User: An arginine on a target loop, ringed by binder side chains, marks this site on a GIY-YIG domain-containing protein from Nostocales.

The target sequence is: MTEADIKEEAYKILEILISKPFSQCYCLTRDFKQLPTSPGIYAIKHKNEEILYIGKSGAIRARFRNGHNALTQAFFDRLDPADLRIATFVVTNRQIRQLSEIESLILQKVDKPKYNSRIPLVE

The starting minibinder, 87 residues long, is: NDDALFDAFWSQALRMLSLGMRLAEDEEEAARLYEEFQEIDRRLDGDERELARELLRFFETIRRAMPNPEMEREYEEFERLYDELMQ

Here is the predicted structure of the unmutated complex.
Amino acid sequence: MTEADIKEEAYKILEILISKPFSQCYCLTRDFKQLPTSPGIYAIKHKNEEILYIGKSGAIRARFRNGHNALTQAFFDRLDPADLRIATFVVTNRQIRQLSEIESLILQKVDKPKYNSRIPLVE
Amino acid sequence: NDDALFDAFWSQALRMLSLGMRLAEDEEEAARLYEEFQEIDRRLDGDERELARELLRFFETIRRAMPNPEMEREYEEFERLYDELMQ
Repeated sequence: MTEADIKEEAYKILEILISKPFSQCYCLTRDFKQLPTSPGIYAIKHKNEEILYIGKSGAIRARFRNGHNALTQAFFDRLDPADLRIATFVVTNRQIRQLSEIESLILQKVDKPKYNSRIPLVE
Repeated sequence: NDDALFDAFWSQALRMLSLGMRLAEDEEEAARLYEEFQEIDRRLDGDERELARELLRFFETIRRAMPNPEMEREYEEFERLYDELMQ
């Protein structure tokens, strides 16, 4: 897979996350049971459609079940938890090997989300 | 009934926590509320009924400490969900 192909895939994933309406994103539950257990890219979104955090995980549900600092920061910023939801994109097996690069390309393309503290560098 | 009702209860618990943190006098009080909620959650990780009882006590204490019409309205909904959950 070329760098151009990976970039195109990353931007398609970003567009999917941006375009997913808040009403179709996953609500915050105790166990995050509705989140996929699969590897992927995810975004924490506000009801105003702002993306507050973008990340990757080898197991999306487990990432949130283990406590997510971006949600903690949102609580300390006094955001209403009912106004926060999670959008996900489950990656293919080929994309798993490139997950960190895909995340990095996404983060280089967007304005830095409020709760992302550092954008990973691609190479 | 069980999963959906508990999810609604949990969502209301998160709203109560956020409201208590917004009404806190300062950031240190807000942090104490958050930490206590997290300790309750962690301690009772296998026991939804006991978790619900502890959360009711926790938010009753907050309700009494922070008299506020919004707090009263949100607590009434929280208590309604609690009653339904514990039936």

How do they meet?

Expert: Every structure and binding outcome here is computed, not measured. That arginine, the target's Arg30, meets residues from binder helices 1, 2 and 3. Helices 1 and 2 also cover a hydrophobic patch formed by the target's Phe75, Phe76 and Pro81.

User: Binder Asp41, in helix 2, makes a salt bridge and a backbone hydrogen bond with target Arg30. How would tyrosine in its place fare?

Expert: Likely far worse than the starting design, which remains the current lead. No reliable bound arrangement emerges, but losing the charge that pairs with Arg30 is a plausible cause.

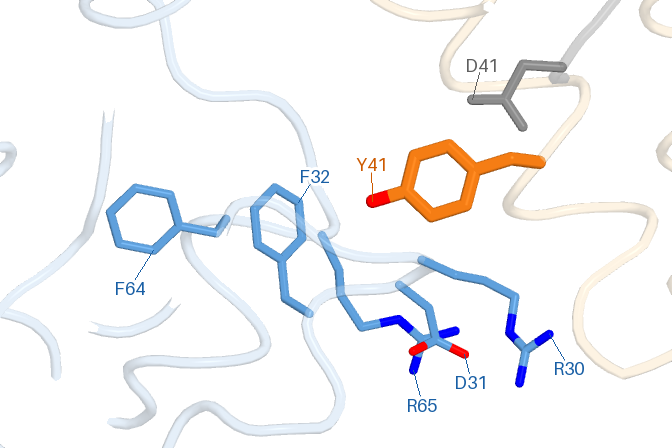
Tyrosine (orange) in place of binder Asp41 (gray), with target residues in blue, including Arg30, Asp31 and Arg65. Throughout, dashed lines are the polar contacts of just the one model drawn; the description keeps to bonds found in a majority of the models.

User: Binder Met21, in helix 1, rests against target Phe75 and Phe76. Is a phenylalanine variant worth pursuing?

Expert: No, it is predicted to bind worse. The ring keeps both contacts, and a backbone hydrogen bond to target Arg78 appears, so the contacts don't explain the decline.

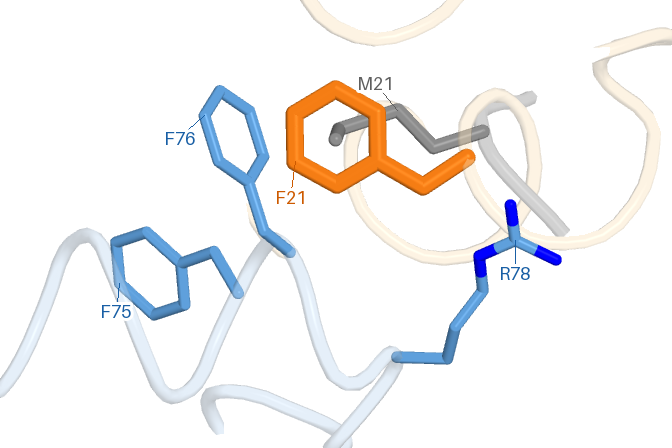
Phenylalanine in place of binder Met21, with target Phe75, Phe76 and Arg78.

User: Rate tyrosine in place of the binder's Phe6, which lies against target Arg30 from helix 1.

Expert: Harmful, most likely. The binder's placement becomes uncertain, so it is only a guess that the added hydroxyl is hard to accommodate.

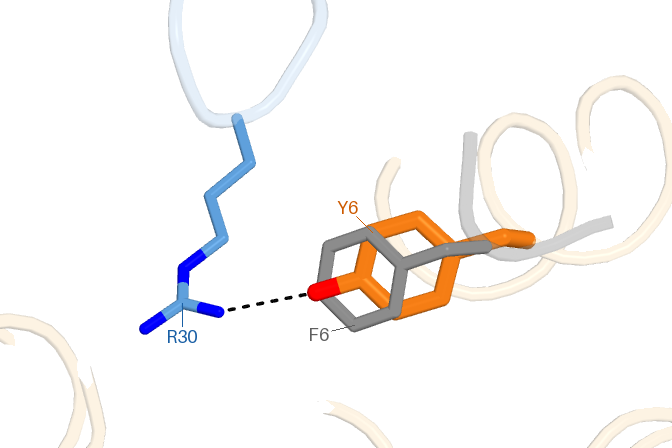
Tyrosine in place of binder Phe6, with target Arg30.

User: Binder Tyr34, in helix 2, hydrogen-bonds to target Thr72 and touches it, Phe75 and Phe76. How would leucine fare there?

Expert: Likely on par with the current lead, so tyrosine stays. Leucine touches only Phe76, while binder Arg22 gains a backbone hydrogen bond to target Arg78, perhaps offsetting the losses.

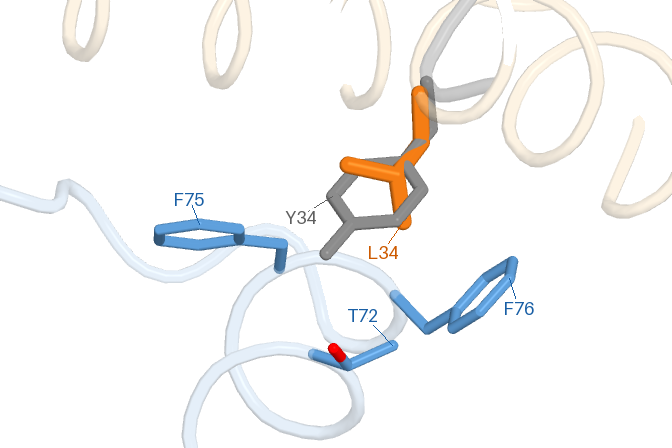
Leucine in place of binder Tyr34, with target Thr72, Phe75 and Phe76.

User: Binder Leu51 reaches target Arg30 from helix 3. Is tryptophan in its place worth pursuing?

Expert: No, predicted binding is far worse. The complex cannot be modelled with confidence; the large indole may crowd the space around the arginine.

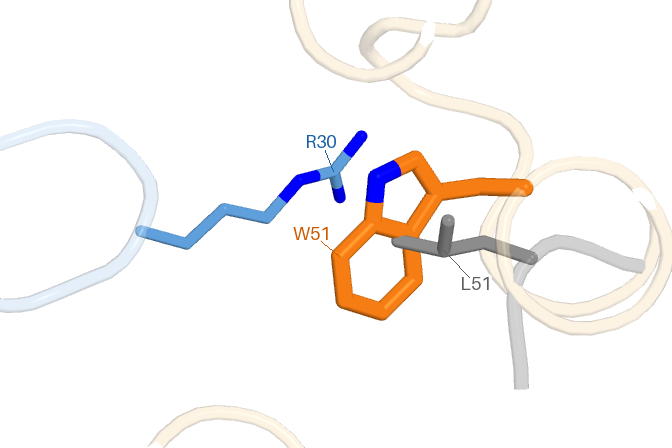
Tryptophan in place of binder Leu51, with target Arg30.

User: Rate glutamate in place of the binder's Phe6, the ring against target Arg30.

Expert: Very harmful, most likely, with no dependable structure to inspect. An opposite charge seems a poor replacement for packing, and together with the tyrosine result this suggests a preference for a nonpolar ring.

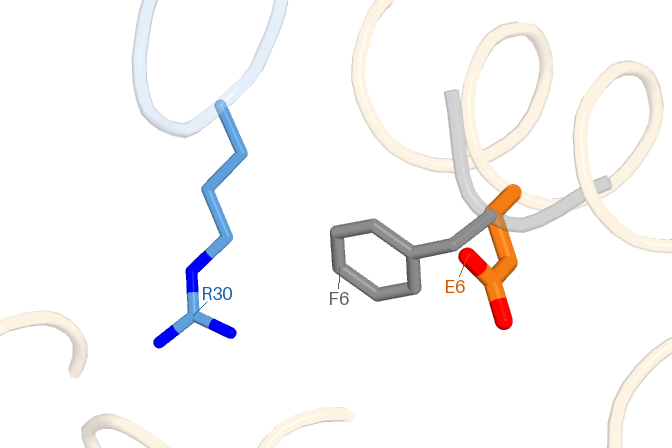
Glutamate in place of binder Phe6, with target Arg30.

User: Binder Asp7, in helix 1, touches target Thr29. Were it serine, how would the variant fare?

Expert: Likely worse than the current lead. How it docks is unclear, though the shorter serine may fail to reach Thr29.

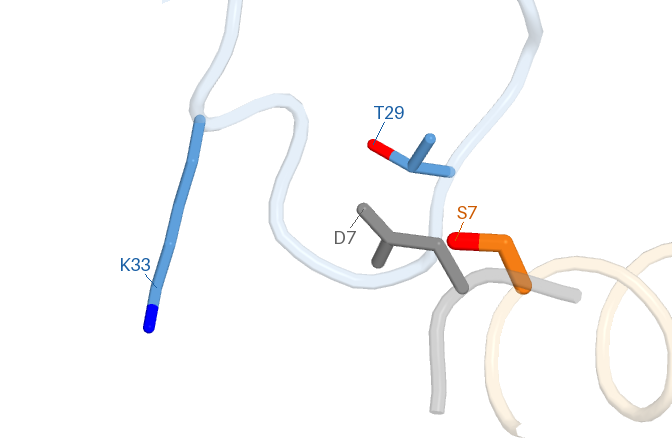
Serine in place of binder Asp7, with target Thr29 and Lys33.

User: The binder's Ala30, in helix 2, only grazes target Phe76. Is isoleucine there worth pursuing?

Expert: No, it is expected to bind worse. No trustworthy contacts are available to explain this. A bulkier, beta-branched side chain might fit the helix less comfortably than alanine.

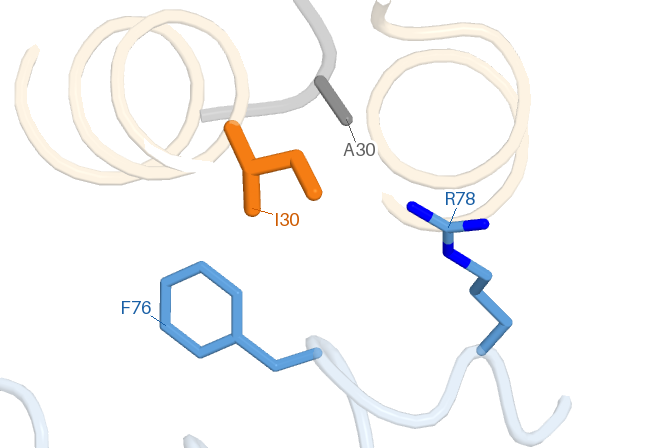
Isoleucine in place of binder Ala30, with target Phe76 and Arg78.

User: Rate glutamate in place of Asp45, a binder loop residue that just brushes target Arg30.

Expert: Beneficial, most likely, and this variant becomes the current lead. Glu45 forms a salt bridge with target Arg65, probably because the extra methylene brings its carboxylate within reach.

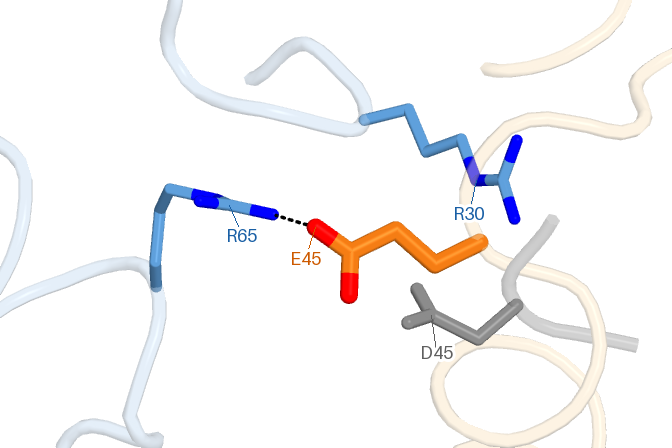
Glutamate in place of binder Asp45, with target Arg30 and Arg65.

User: How would the binder fare with leucine in place of Met21, which lies on target Phe75 and Phe76?

Expert: Likely worse than the current lead. Leucine keeps Phe75 but loses Phe76. Methionine's longer, flexible chain may follow this surface better.

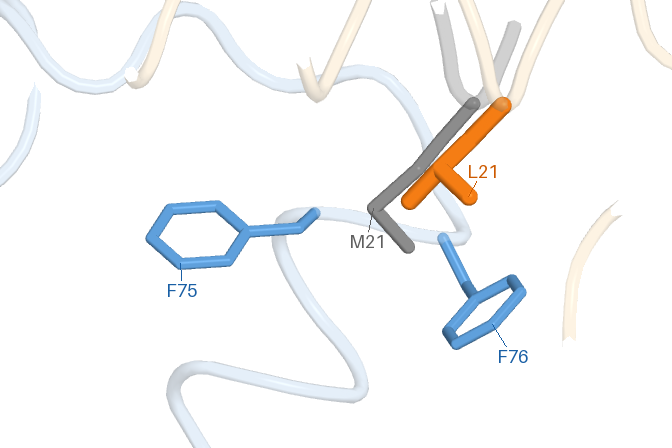
Leucine in place of binder Met21, with target Phe75 and Phe76.

User: Binder Glu45 now pairs with target Arg65. Is tryptophan in its place worth pursuing?

Expert: Yes, it is predicted to bind better, and it becomes the current lead. Trp45 gives up the salt bridge and settles against target Arg30 and Asp31. Its broad ring plausibly gains more by covering that loop than the charge pair provides.

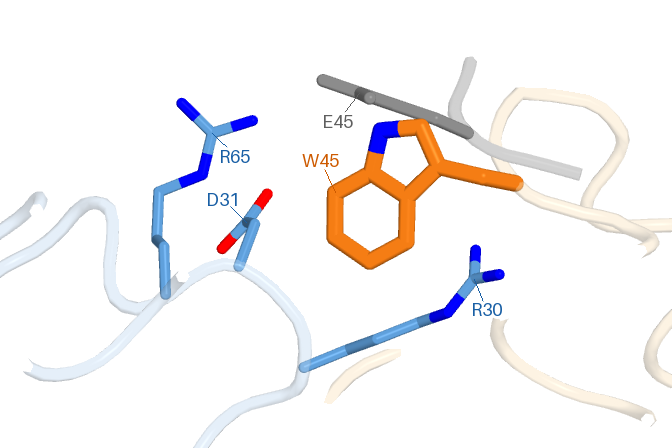
Tryptophan in place of binder Glu45, with target Arg30, Asp31 and Arg65.

User: In this lead, binder Met21 touches target Phe75 and Phe76 and has a backbone hydrogen bond to Arg78. Rate leucine in its place in this setting.

Expert: Harmful again, most likely. Leucine touches both rings this time, but the hydrogen bond goes. Binder Leu17 also loses target Phe75, and binder Glu27 loses a salt bridge with target Arg78. Both leucine and phenylalanine may fit less readily than an unbranched chain.

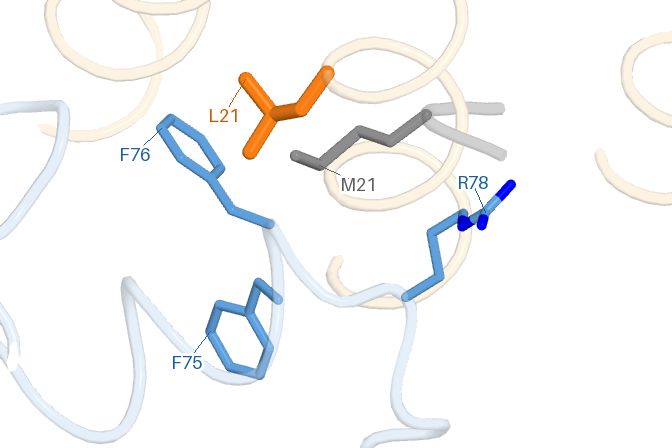
Leucine in place of binder Met21, with target Phe75, Phe76 and Arg78.

User: Binder Leu17, in helix 1, sits against target Phe75. How would methionine fare there?

Expert: Likely far worse than the current lead. Met17 holds no stable target contact. Binder Asp41 gains packing against target Arg30, but binder Asp7 loses target Thr29, and binder Met21 and Glu27 lose their bonds to target Arg78. Leucine's shape may help seat the whole helix.

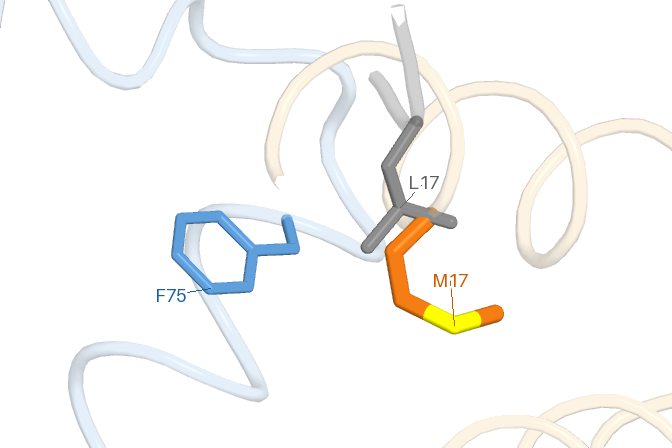
Methionine in place of binder Leu17, with target Phe75.

User: Binder Ser18, in helix 1, touches target Phe75 and Pro81 and hydrogen-bonds to the backbone of Leu79. Is a glutamate variant worth pursuing?

Expert: No, computed binding is far worse. Glu18 touches target Arg78 and Pro81 but loses Phe75 and the hydrogen bond. A carboxylate may be unwelcome between the hydrophobic patch and target Asp80.

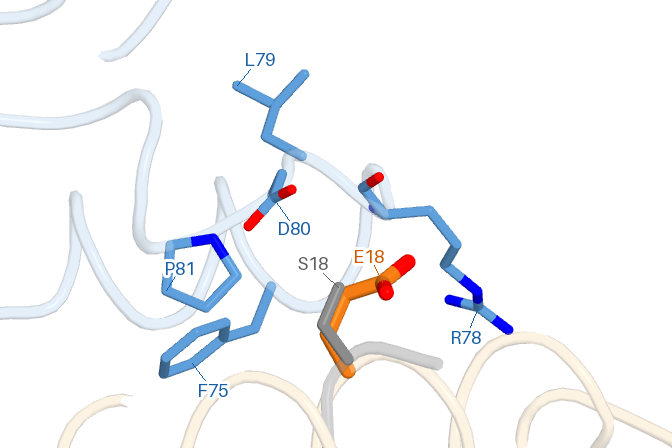
Glutamate in place of binder Ser18, with target Phe75, Arg78, Leu79, Asp80 and Pro81.

User: Rate serine in place of the binder's Trp45, which covers target Arg30 and Asp31.

Expert: Very harmful, most likely. Serine scarcely reaches Arg30. Farther off, binder Ser18, Glu27 and Tyr34 lose their contacts with target Phe75, Arg78 and Phe76, respectively, suggesting that the large ring steadies the wider interface.

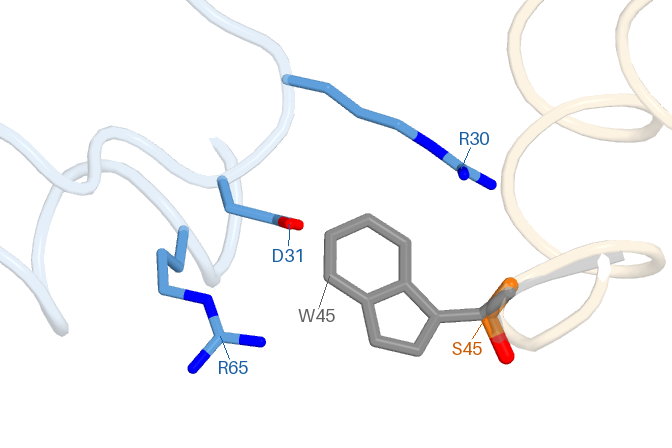
Serine in place of binder Trp45, with target Arg30, Asp31 and Arg65.

User: Were the binder to carry tyrosine in place of Ser18, which meets target Phe75, Pro81 and the Leu79 backbone, how would it fare?

Expert: Likely far better, and this variant becomes the current lead. Tyr18 spreads across target Phe75, Arg78, Leu79, Asp80 and Pro81. Like glutamate, it forfeits serine's hydrogen bond, but broad packing by an uncharged ring appears to more than repay that.

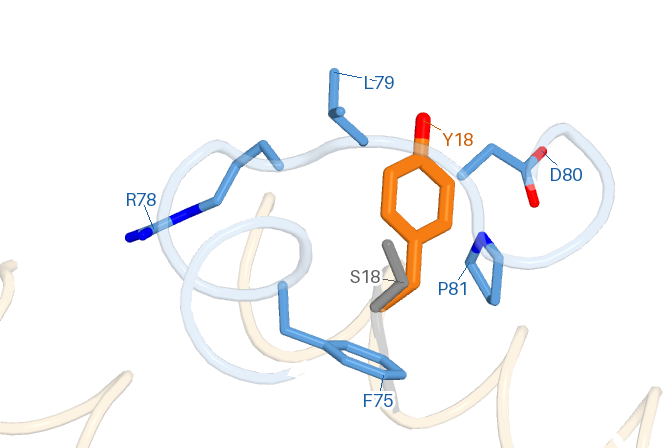
Tyrosine in place of binder Ser18, with target Phe75, Arg78, Leu79, Asp80 and Pro81.

User: Binder Leu17 still rests on target Phe75. Is threonine in its place worth pursuing?

Expert: No, it is predicted to bind far worse. Thr17 has no lasting target contact, and binder Tyr34 loses its hydrogen bond to target Thr72, although binder Asp41 gains packing against target Arg30. Given the methionine result, this position seems to need leucine's shape as well as its hydrophobicity.

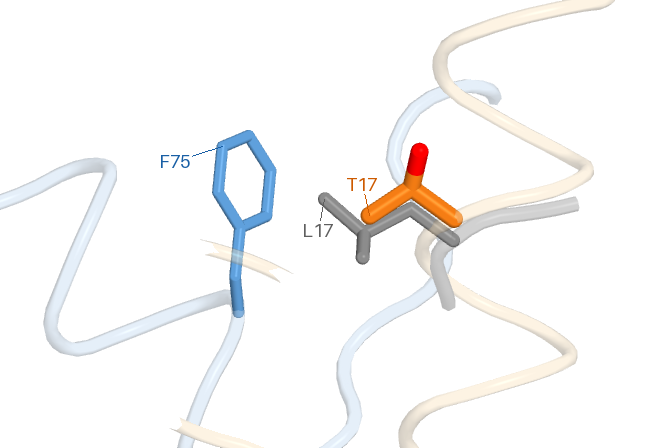
Threonine in place of binder Leu17, with target Phe75.

User: Rate glutamine in place of the binder's Asp41, with its salt bridge and backbone hydrogen bond to target Arg30.

Expert: Very harmful, most likely. Gln41 only skims Arg30, binder Leu44 loses its own backbone hydrogen bond to that arginine, and binder Trp45 loses target Asp31. Both neutral replacements fare badly, which suggests that aspartate's charge holds Arg30 in position for its neighbours.

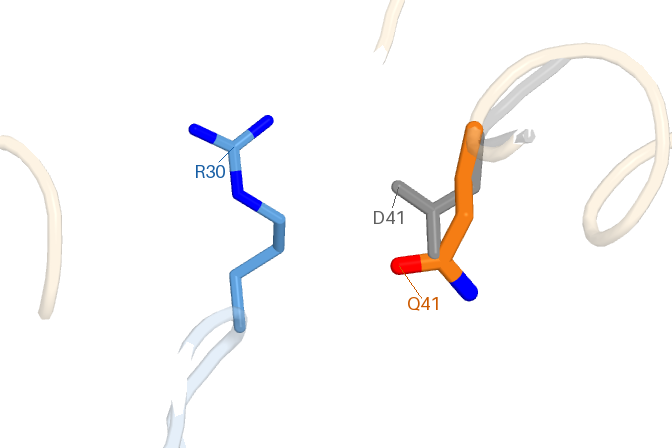
Glutamine in place of binder Asp41, with target Arg30.

User: Which design comes out best overall?

Expert: The one carrying two substitutions, tyrosine in place of Ser18 and tryptophan in place of Asp45. It is predicted to bind far better than the start, and its interface is modelled with confidence.

Its sequence is: NDDALFDAFWSQALRMLYLGMRLAEDEEEAARLYEEFQEIDRRLWGDERELARELLRFFETIRRAMPNPEMEREYEEFERLYDELMQ

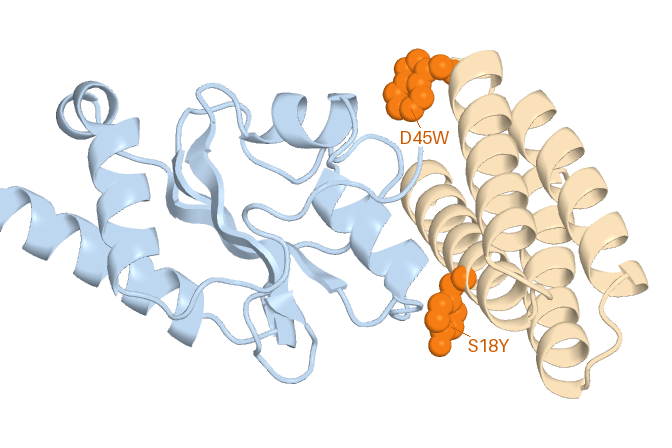
The whole final complex, with the target pale blue, the binder pale orange and the binder's substituted Tyr18 and Trp45 as orange spheres.

User: What does this target want from a binder?

Expert: Around the target's Arg30, the predictions favor a charge partner surrounded by close packing. On the binder, Asp41 supplies the salt bridge and Leu44 a backbone hydrogen bond, while Phe6, Trp10 and Leu51 flank the arginine and Asp7 meets the neighbouring target Thr29. At binder position 45, reach seems to matter: glutamate improves on aspartate, and tryptophan does better still.

Over the target's Phe75, Phe76 and the loop through Pro81, they favor leucine at binder position 17, a broad aromatic side chain at 18 and flexible methionine at 21. Binder Tyr34 also covers this patch, though leucine does about as well. At the rim, binder Arg15 and Glu27 pair with target Asp80 and Arg78, but no variant tests those binder positions directly.

The predictions argue against removing the binder's charge at 41, adding polarity at 6, putting an acid at 18, shrinking 7 or 45, or adding bulk at 30 or 51. At 17 and 21, even the hydrophobic replacements tried weaken predicted binding, so the shape of the side chain appears to matter as well as its chemistry.